Designing a nanobody against a Sphingomonadaceae transcriptional regulator

The target, a transcriptional regulator from Sphingomonadaceae: MAQDDQAPIAAHALQLALKAAGDNQSELARVCGCSQGAVWQMLNKPQPRLSHLYVLKVEQAYGIPRHLLRPDIYPRPIEAVQTDQVQAA

The starting nanobody, numbered sequentially like the target: EVQLVESGGGLVQPGGSLRLSCVGSGRISSIFLMGWYRQAPGQEPEFLARILSGGITNYADSVKGRFTISRDLAKSTVYLQMDYLKPEDTAVYYCNADSFLNPPEAWGQGTQVTVSS

Folding the sequences together gives this model.
């Protein structure tokens, strides 16, 4: 992956998780099962992204797709007949 | 890619109520949350409320108990019910959507709410 396109995607998905937590790092930490300090560290990296350890927990809690939280790990689902996976709501 | 249109603003007396509406169009299936902000002249923009696609809501402390966010998924519409309005609620109210798209955010044009006797 030579392009930086995935880094903005992952950073934005982490920001959506923080918004879902009411802009509260301690609440996001509770959802992840980690310390508030770990959340702070993830948010303050040069390229913020959710640690792979918490991706499925955040997806379960807030509905943010794993392939947006960590596009470097999870492939995007089939696009031919679906939009981004947000078709159900 | 997502367009938002607010409506429902107007002039109301203190203690009164208004219901704002925000209709989304375009690639609305990708919207993760919708919400409301306001900005009074000379003030910074203020977050008020948001509703996530899963139904979770968040409110700013300044409006909790007086404002209620809700949605009609079939109409792609989010509402802000504003009760017990005060003169300090006077502002332009903006609808916001945040999404899985690029660019991820969309904003409406704003609707004026004026609370005055």
């Amino acid at each position: 992956m030579a392009q930086d396109d995935q880094a903005p995607i992952a950073a934005h998905a982490l920001q959506l998780a923080l918004k879902a937590a009411g802009d509260n790092q301690s609440e996001l930490a509770r959802v992840c099962g980690c310390s508030q300090g770990a959340v702070w560290q993830m948010l303050n990296k040069p390229q913020p992204r959710l640690s792979h350890l918490y991706v499925l927990k955040v997806e379960q809690a807030y509905g943010i797709p794993r392939h947006l939280l960590r596009p470097d790990i999870y492939p995007r689902p089939i696009e031919a007949v679906q939009t981004d996976q947000v078709q159900a709501a | 890619e997502v367009q938002l249109v607010e409506s429902g603003g107007g002039l109301v007396q203190p203690g009164g109520s208004l219901r704002l509406s925000c209709v989304g169009s375009g690639r609305i299936s990708s919207i993760f949350l919708m919400g409301w902000y306001r900005q009074a002249p000379g003030q910074e923009p203020e977050f008020l409320a948001r509703i996530l696609s899963g139904g979770i809501t968040n409110y700013a402390d300044s409006v909790k108990g007086r404002f209620t966010i809700s949605r009609d998924l079939a109409k792609s519409t989010v509402y802000l019910q504003m009760d017990y309005l005060k003169p300090e609620d006077t502002a332009v109210y903006y609808c916001n959507a945040d999404s899985f798209l690029n660019p991820p955010e969309a904003w409406g044009q704003g609707t004026q709410v004026t609370v005055s006797s």

All structures and effects on binding described here come from computer prediction, not from laboratory measurement.

1. Should I prioritize p.Phe100Ile when choosing which binders to make? No, predicted binding falls relative to the starting nanobody, which remains the reference, the best design so far. In the binder's CDR3, Phe100 lies against Leu16, Pro65 and Leu68 of the target. Isoleucine keeps Pro65 and Leu68 but lets go of Leu16, suggesting that a smaller, branched side chain covers this hydrophobic patch less well than a ring.

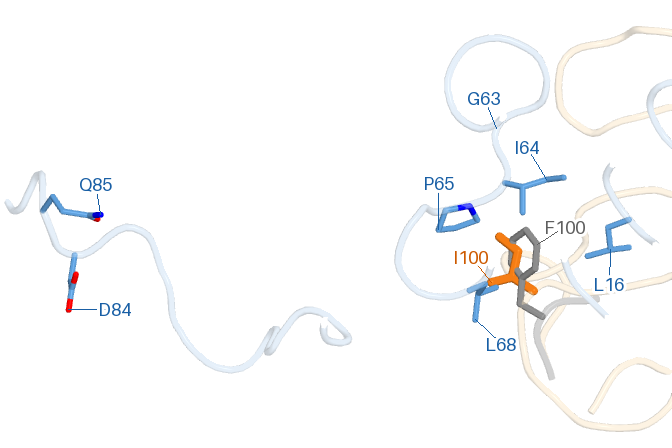
The site of p.Phe100Ile, with the old side chain gray, the new one orange and target residues, including Leu16, Pro65 and Leu68, blue. Dashes in these pictures mark polar contacts in a single prediction; the text counts only contacts that most of the models share.

2. Can you tell me whether p.Phe32Leu/p.Asn58Leu damages the interface? Yes, predicted binding suffers badly, and the variant is dropped. In the reference, Phe32 of CDR1 nestles among the target's Leu16, Ala20, Tyr62 and Ile64, while Asn58 of CDR2 meets target Gly22. The variant cannot be placed reliably on the target. Losing a well-surrounded aromatic ring is a plausible cause, but either mutation could be responsible.

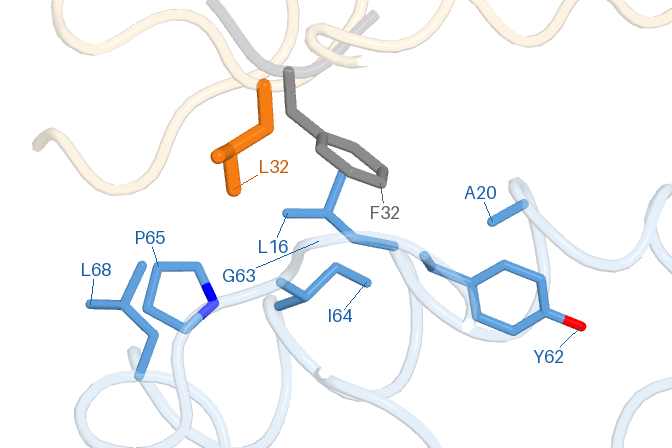
A close view of p.Phe32Leu near target Leu16, Ala20, Tyr62 and Ile64.

3. Could p.Ser29Tyr boost affinity for the target? No, it is predicted to weaken binding sharply, so the reference stands. Ser29 in CDR1 has no lasting contact with the target, yet with tyrosine there the model finds no dependable binding arrangement. The contacts do not explain this, though a bulky ring might disturb the loop that carries binder Phe32.

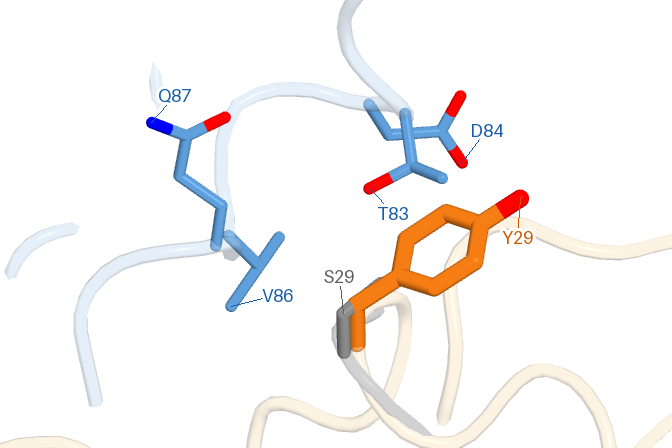
The p.Ser29Tyr variant superimposed on the reference pose, near target Thr83, Asp84, Val86 and Gln87.

4. Does p.Asp98Lys compromise recognition of the target? Yes, predicted recognition is severely compromised, and the mutation is discarded. Asp98 in CDR3 forms a hydrogen bond with target His12, rests against Leu16 and makes a salt bridge with Lys19. With lysine, no trustworthy complex emerges. The reversal would put a long, positive side chain beside the target's own Lys19, so repulsion is a likely reason.

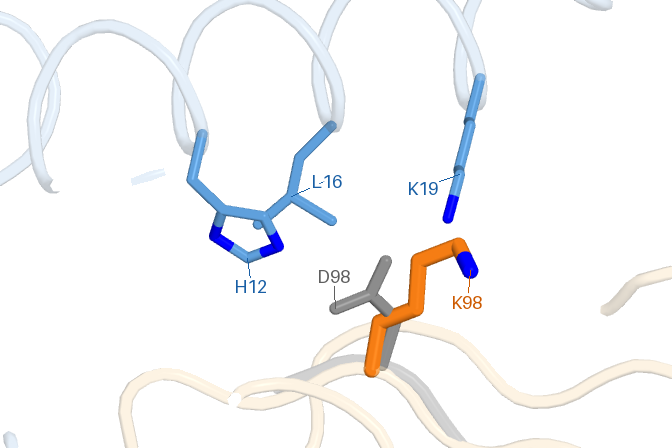
The p.Asp98Lys variant overlaid on the reference pose, beside target His12, Leu16 and Lys19.

5. Is p.Ser53Arg/p.Gly54Val worth prioritizing? Yes, predicted binding rises, and this variant becomes the reference. Neither of the original CDR2 residues engages the target consistently, and nor does Arg53. Val54, however, reaches the target's Tyr62, offering a nonpolar surface where glycine has no side chain. That contact may account for the gain, although the mutations are not tested separately.

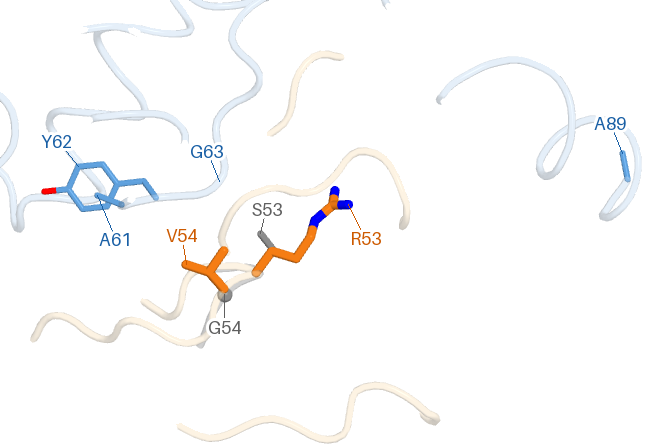
The mutations p.Ser53Arg/p.Gly54Val near target Ala61, Tyr62 and Gly63.

6. Would p.Ile56Trp harm the interface? Yes, the model expects binding to suffer greatly, and Ile56 stays. This CDR2 isoleucine leans on target Tyr62, as its neighbor Val54 now does. With tryptophan, the position of the nanobody on the target becomes uncertain. The much larger ring system probably cannot fit a space that suits a compact aliphatic group.

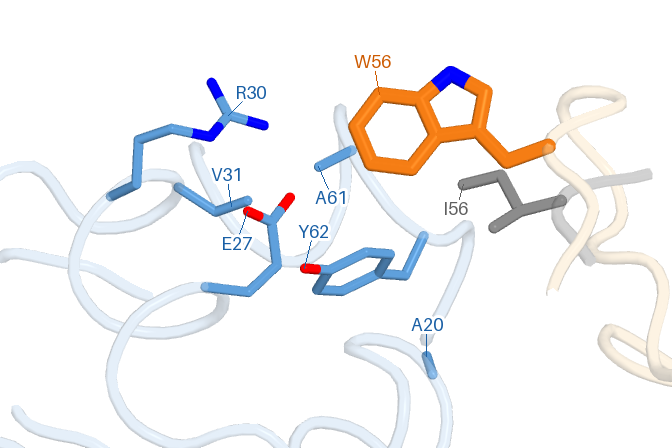
A close view of p.Ile56Trp with target Ala20, Ala61 and Tyr62.

7. Might p.Arg50Asp/p.Asn58His raise affinity? No, predicted affinity drops steeply, and the reference is unchanged. Arg50 in CDR2 lies along target Lys19, hydrogen bonds to its backbone and forms a salt bridge with target Asp23. Asp50 does none of this, whereas His58 preserves the hydrogen bonds of Asn58 to the backbone of target Ala20 and Gly22. The nanobody also moves, and its Leu52 leaves target Tyr62. The contacts point toward the loss of arginine as the likelier cause.

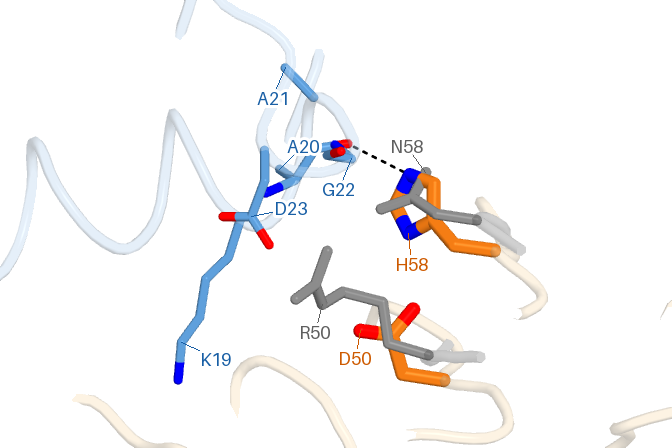
The mutations p.Arg50Asp/p.Asn58His beside the target stretch from Lys19 to Asp23.

8. Does p.Phe32Pro/p.Leu33Tyr impair recognition? Yes, recognition is computed to be far poorer, and the pair is rejected. In the reference, these CDR1 positions supply nonpolar contacts, Phe32 with target Leu16 and Ile64, and Leu33 with target Lys19. The variant yields no credible docked structure. Proline removes a ring and constrains the backbone while tyrosine adds bulk next door, and either change could be disruptive.

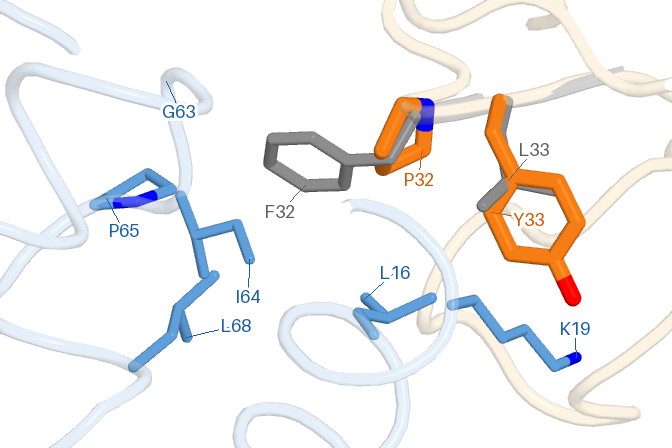
The p.Phe32Pro/p.Leu33Tyr variant placed on the reference pose, near target Leu16, Lys19 and Ile64.

9. Should p.Leu33Glu/p.Leu52Phe/p.Pro104Phe be a priority? No, predicted binding falls, so the reference is kept. Glu33 adds a salt bridge to target Lys19, Phe52 in CDR2 trades target Tyr62 for Lys19 while keeping Ala20, and Phe104 in CDR3 meets target His12 as proline does. The nanobody settles differently, bringing its Leu101 against target Ile9. However, binder Arg50 loses its bonds to the Lys19 backbone and Asp23, and binder Asn58 leaves target Gly22. The new contacts apparently fail to repay those losses.

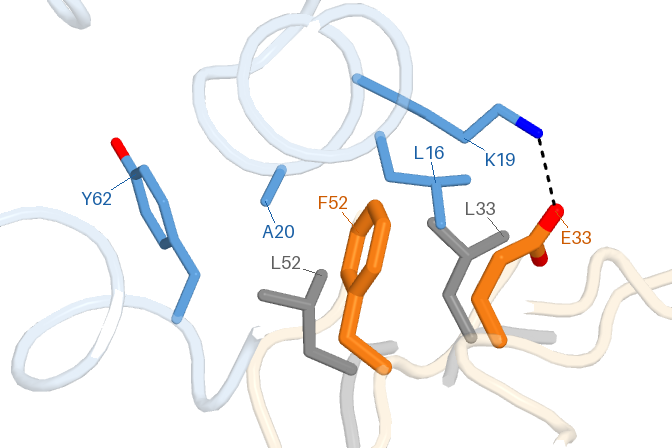
The mutations p.Leu33Glu/p.Leu52Phe with target Leu16, Lys19, Ala20 and Tyr62.

10. Can you say whether p.Arg50Asp/p.Ile56Leu/p.Asp98Glu damages the interface? Yes, predicted binding suffers heavily, and none of the mutations is kept. They alter the binder's links to target Lys19 and Asp23 through Arg50, to Tyr62 through Ile56, and to His12, Leu16 and Lys19 through Asp98. No reliable complex is found. Placing a negative charge near target Asp23 is the most drastic change, but the conservative substitutions may also contribute.

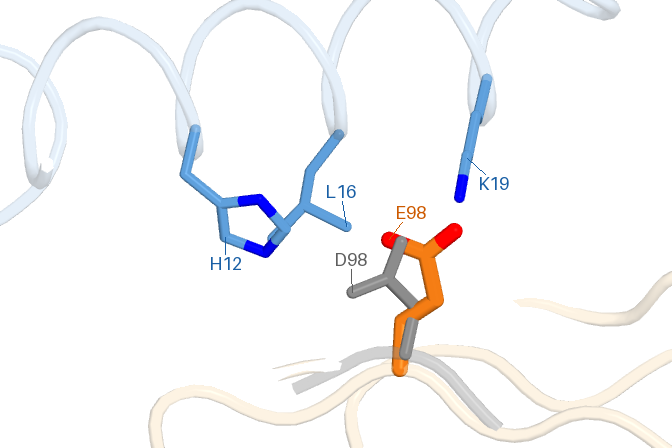
The p.Asp98Glu site, with the variant superimposed on the reference pose, near target His12, Leu16 and Lys19.

11. Could p.Leu101Tyr strengthen binding? Yes, it is predicted to do so, and it joins the reference. Leu101 in CDR3 has no persistent partner on the target. Tyrosine reaches target Leu68 and Arg76 and forms a hydrogen bond with His67, so a ring with a polar tip seems well suited to this mixed surface. The gain comes even though binder Phe100 parts from target Leu16 and binder Pro104 from target His12.

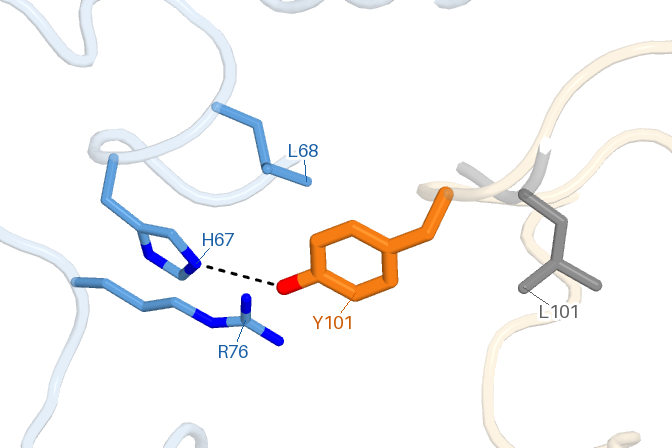
A close view of p.Leu101Tyr with target His67, Leu68 and Arg76.

12. Is recognition compromised by p.Asp98Ser/p.Ser99Ala/p.Glu105Pro? Yes, predicted recognition declines, and the reference holds. In CDR3, Ser98 offers only a hydrogen bond to target Lys19, replacing the aspartate's salt bridge and its contacts with His12 and Leu16. Pro105 gives up the glutamate's salt bridge to Lys19, while Ala99 retains a backbone hydrogen bond to His12. Binder Tyr101 and Asn102 gain contacts with target His12, but perhaps too little to offset removing both acidic partners of Lys19.

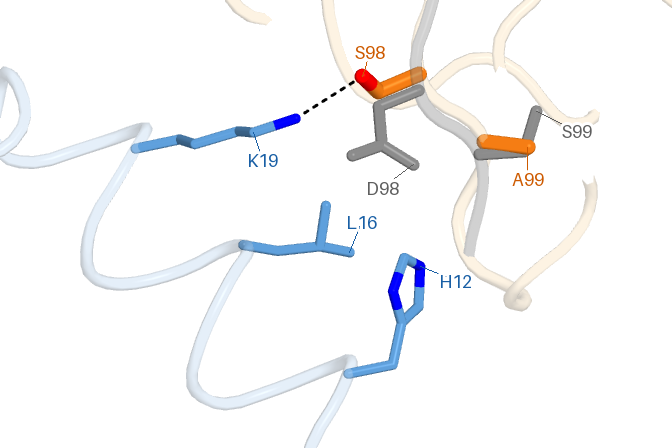
The mutations p.Asp98Ser/p.Ser99Ala beside target His12, Leu16 and Lys19.

13. Should I put p.Ser29Asp/p.Asp98Val/p.Phe100Tyr high on my list? Yes, predicted binding rises, and all three mutations enter the reference. Asp29, like serine, stays clear of the target, and Tyr100 keeps the phenylalanine's contacts with target Pro65 and Leu68. Val98 only grazes target His12 and Leu16, giving up the aspartate's hydrogen bond and salt bridge, and binder Arg50 now sits near the similarly charged target Lys19. These contacts do not explain the gain or single out a mutation, but they show that Asp98 is dispensable in this setting.

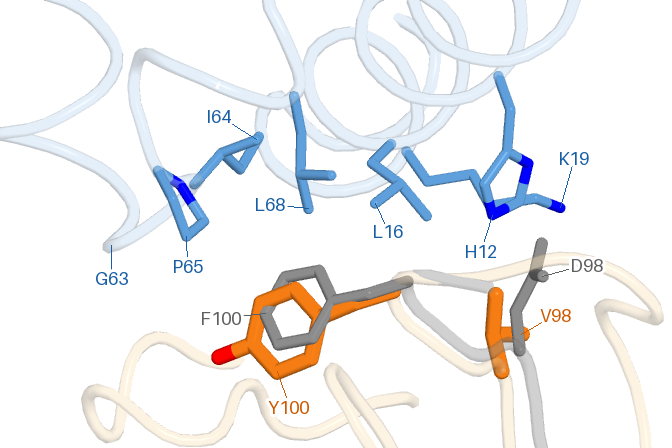
The mutations p.Asp98Val/p.Phe100Tyr with target His12, Leu16, Lys19, Pro65 and Leu68.

14. Would p.Tyr100Ala damage the interface? Yes, binding is expected to suffer greatly, so Tyr100 remains. Its ring covers target Pro65 and Leu68, whereas alanine merely brushes Leu68. Binder Arg50 is no longer close to the positive charge of target Lys19, but any relief is evidently insufficient. Together with the isoleucine result, this suggests that the patch needs a broad aromatic side chain.

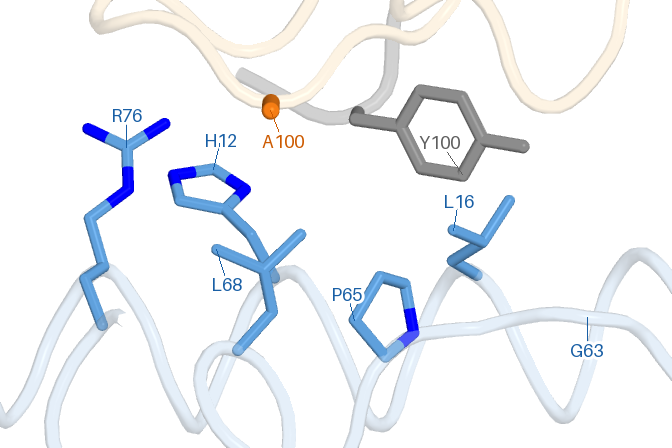
A close view of p.Tyr100Ala near target Leu16, Pro65 and Leu68.

15. Could p.Val54Tyr/p.Asn58Ile boost affinity? No, predicted affinity is much lower, and the variant is set aside. In the reference, Val54 touches target Tyr62, and Asn58 lies against target Gly22 and hydrogen bonds to its backbone. The model cannot settle on a placement for the variant. Tyrosine may crowd Tyr62, and an isoleucine side chain cannot form hydrogen bonds, but their effects cannot be separated.

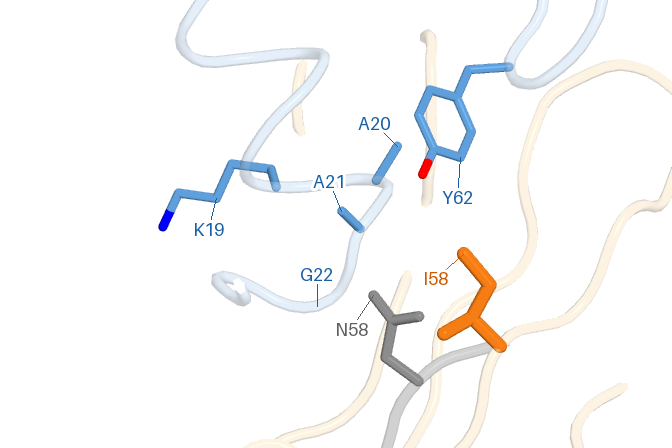
The p.Asn58Ile site near target Ala20, Ala21 and Gly22.

16. Does p.Asn58His compromise recognition? No, predicted recognition is about the same, and without a gain the reference keeps Asn58. Histidine preserves the hydrogen bond to the backbone of target Gly22, adds one to that of Ala20, and extends over Ala20 and Ala21. Meanwhile, binder Arg50 stops lying against target Lys19, which may cancel the benefit. This tolerance supports the inference that Asp50 causes the decline in variant 7.

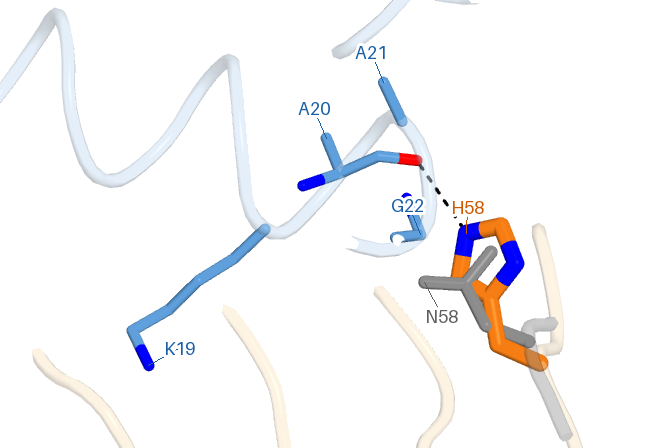
A close view of p.Asn58His with target Lys19, Ala20, Ala21 and Gly22.

17. Does p.Leu33Ile deserve priority? No, predicted binding falls, and Leu33 is retained. Both side chains rest against target Lys19, so the contacts alone do not account for the difference. Isoleucine branches closer to the backbone and may fit less comfortably along the lysine's hydrocarbon stem.

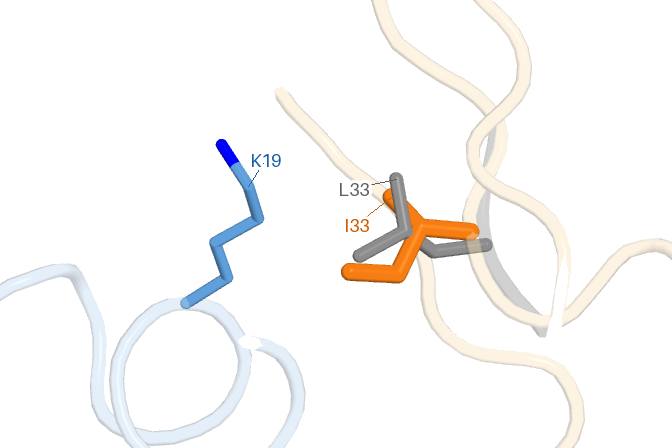
The mutation p.Leu33Ile beside target Lys19.

18. Can you tell me whether p.Arg50Tyr harms the interface? Yes, predicted binding suffers severely, so Arg50 stays. Tyrosine contacts target Ala20 and hydrogen bonds to its backbone, but abandons the arginine's interactions with Lys19 and Asp23. Binder Ile56 also loses target Tyr62, and binder Asn58 loses target Gly22, although the backbone of binder Tyr100 gains a hydrogen bond to target His12. Arginine thus appears to anchor CDR2, despite the nearby positive charge of Lys19.

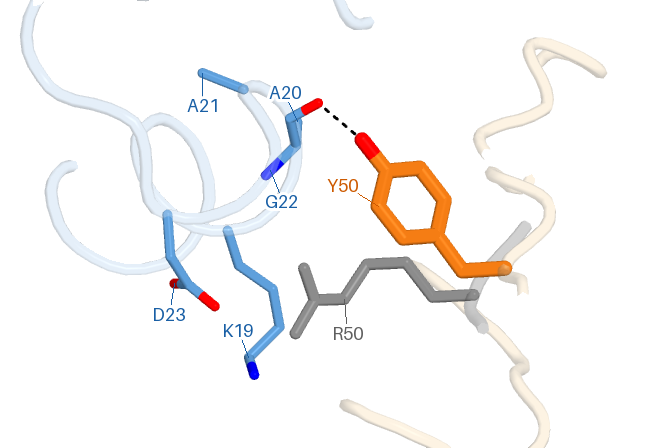
A close view of p.Arg50Tyr with target Lys19, Ala20, Gly22 and Asp23.

19. Might p.Leu33Asp increase affinity? No, it is predicted to reduce affinity greatly, and the reference is unchanged. Leucine lies against target Lys19, while the shorter aspartate hardly reaches it and forms no salt bridge. Binder Phe32 also loses target Ala20, Leu52 loses Tyr62, and Asn58 loses its hydrogen bond to Gly22. A well-fitted nonpolar side chain seems to serve this position better than an opposite charge.

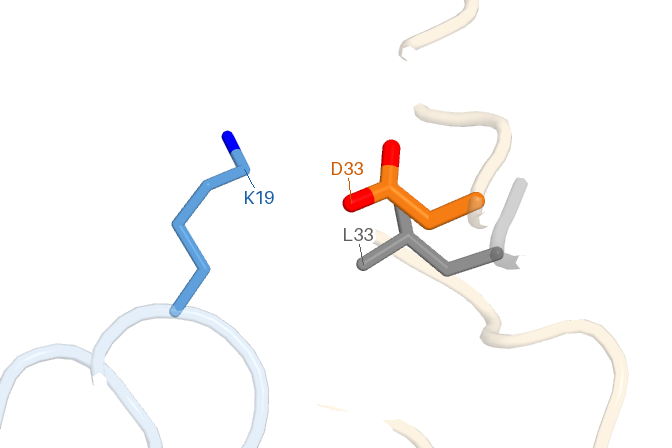
The mutation p.Leu33Asp beside target Lys19.

The best design overall is variant 13, which carries p.Ser29Asp/p.Ser53Arg/p.Gly54Val/p.Asp98Val/p.Phe100Tyr/p.Leu101Tyr. Its interface is modelled with confidence, and it is predicted to bind far better than the starting nanobody.

Its sequence is: EVQLVESGGGLVQPGGSLRLSCVGSGRIDSIFLMGWYRQAPGQEPEFLARILRVGITNYADSVKGRFTISRDLAKSTVYLQMDYLKPEDTAVYYCNAVSYYNPPEAWGQGTQVTVSS

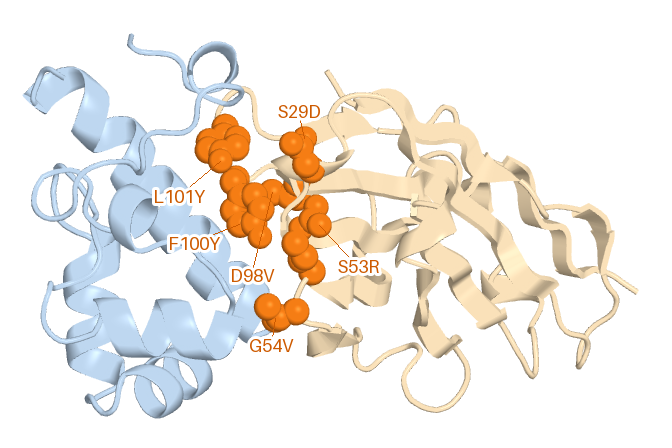
The whole final complex, with the target pale blue, the binder pale orange and side chains that differ from the start shown as orange spheres.

What does this target want from a binder? The predictions favor close nonpolar coverage of its hydrophobic surface. Binder Phe32 sits among target Leu16, Ala20, Tyr62 and Ile64, though it is never mutated alone. The compact aliphatic side chains of binder Leu52, Val54 and Ile56 gather around target Tyr62. In CDR3, aromatic rings are favored at position 100, over target Pro65 and Leu68, and at position 101, where tyrosine also reaches Leu68.

Around target Lys19 to Asp23, the predictions favor leucine at binder position 33, arginine at 50 for its backbone hydrogen bond and salt bridge, and a hydrogen-bonding residue such as asparagine or histidine at 58. The backbone of binder Ser99 holds target His12, and position 98 need not be acidic, at least with Glu105 retained and alongside Asp29 and Tyr100.

They argue against large aromatic residues at binder positions 29 and 56, lysine at 98, shrinking the ring at 100, and replacing Arg50 or Leu33. An added salt bridge or hydrogen bond does not by itself improve predicted binding, especially when established contacts are lost to make it.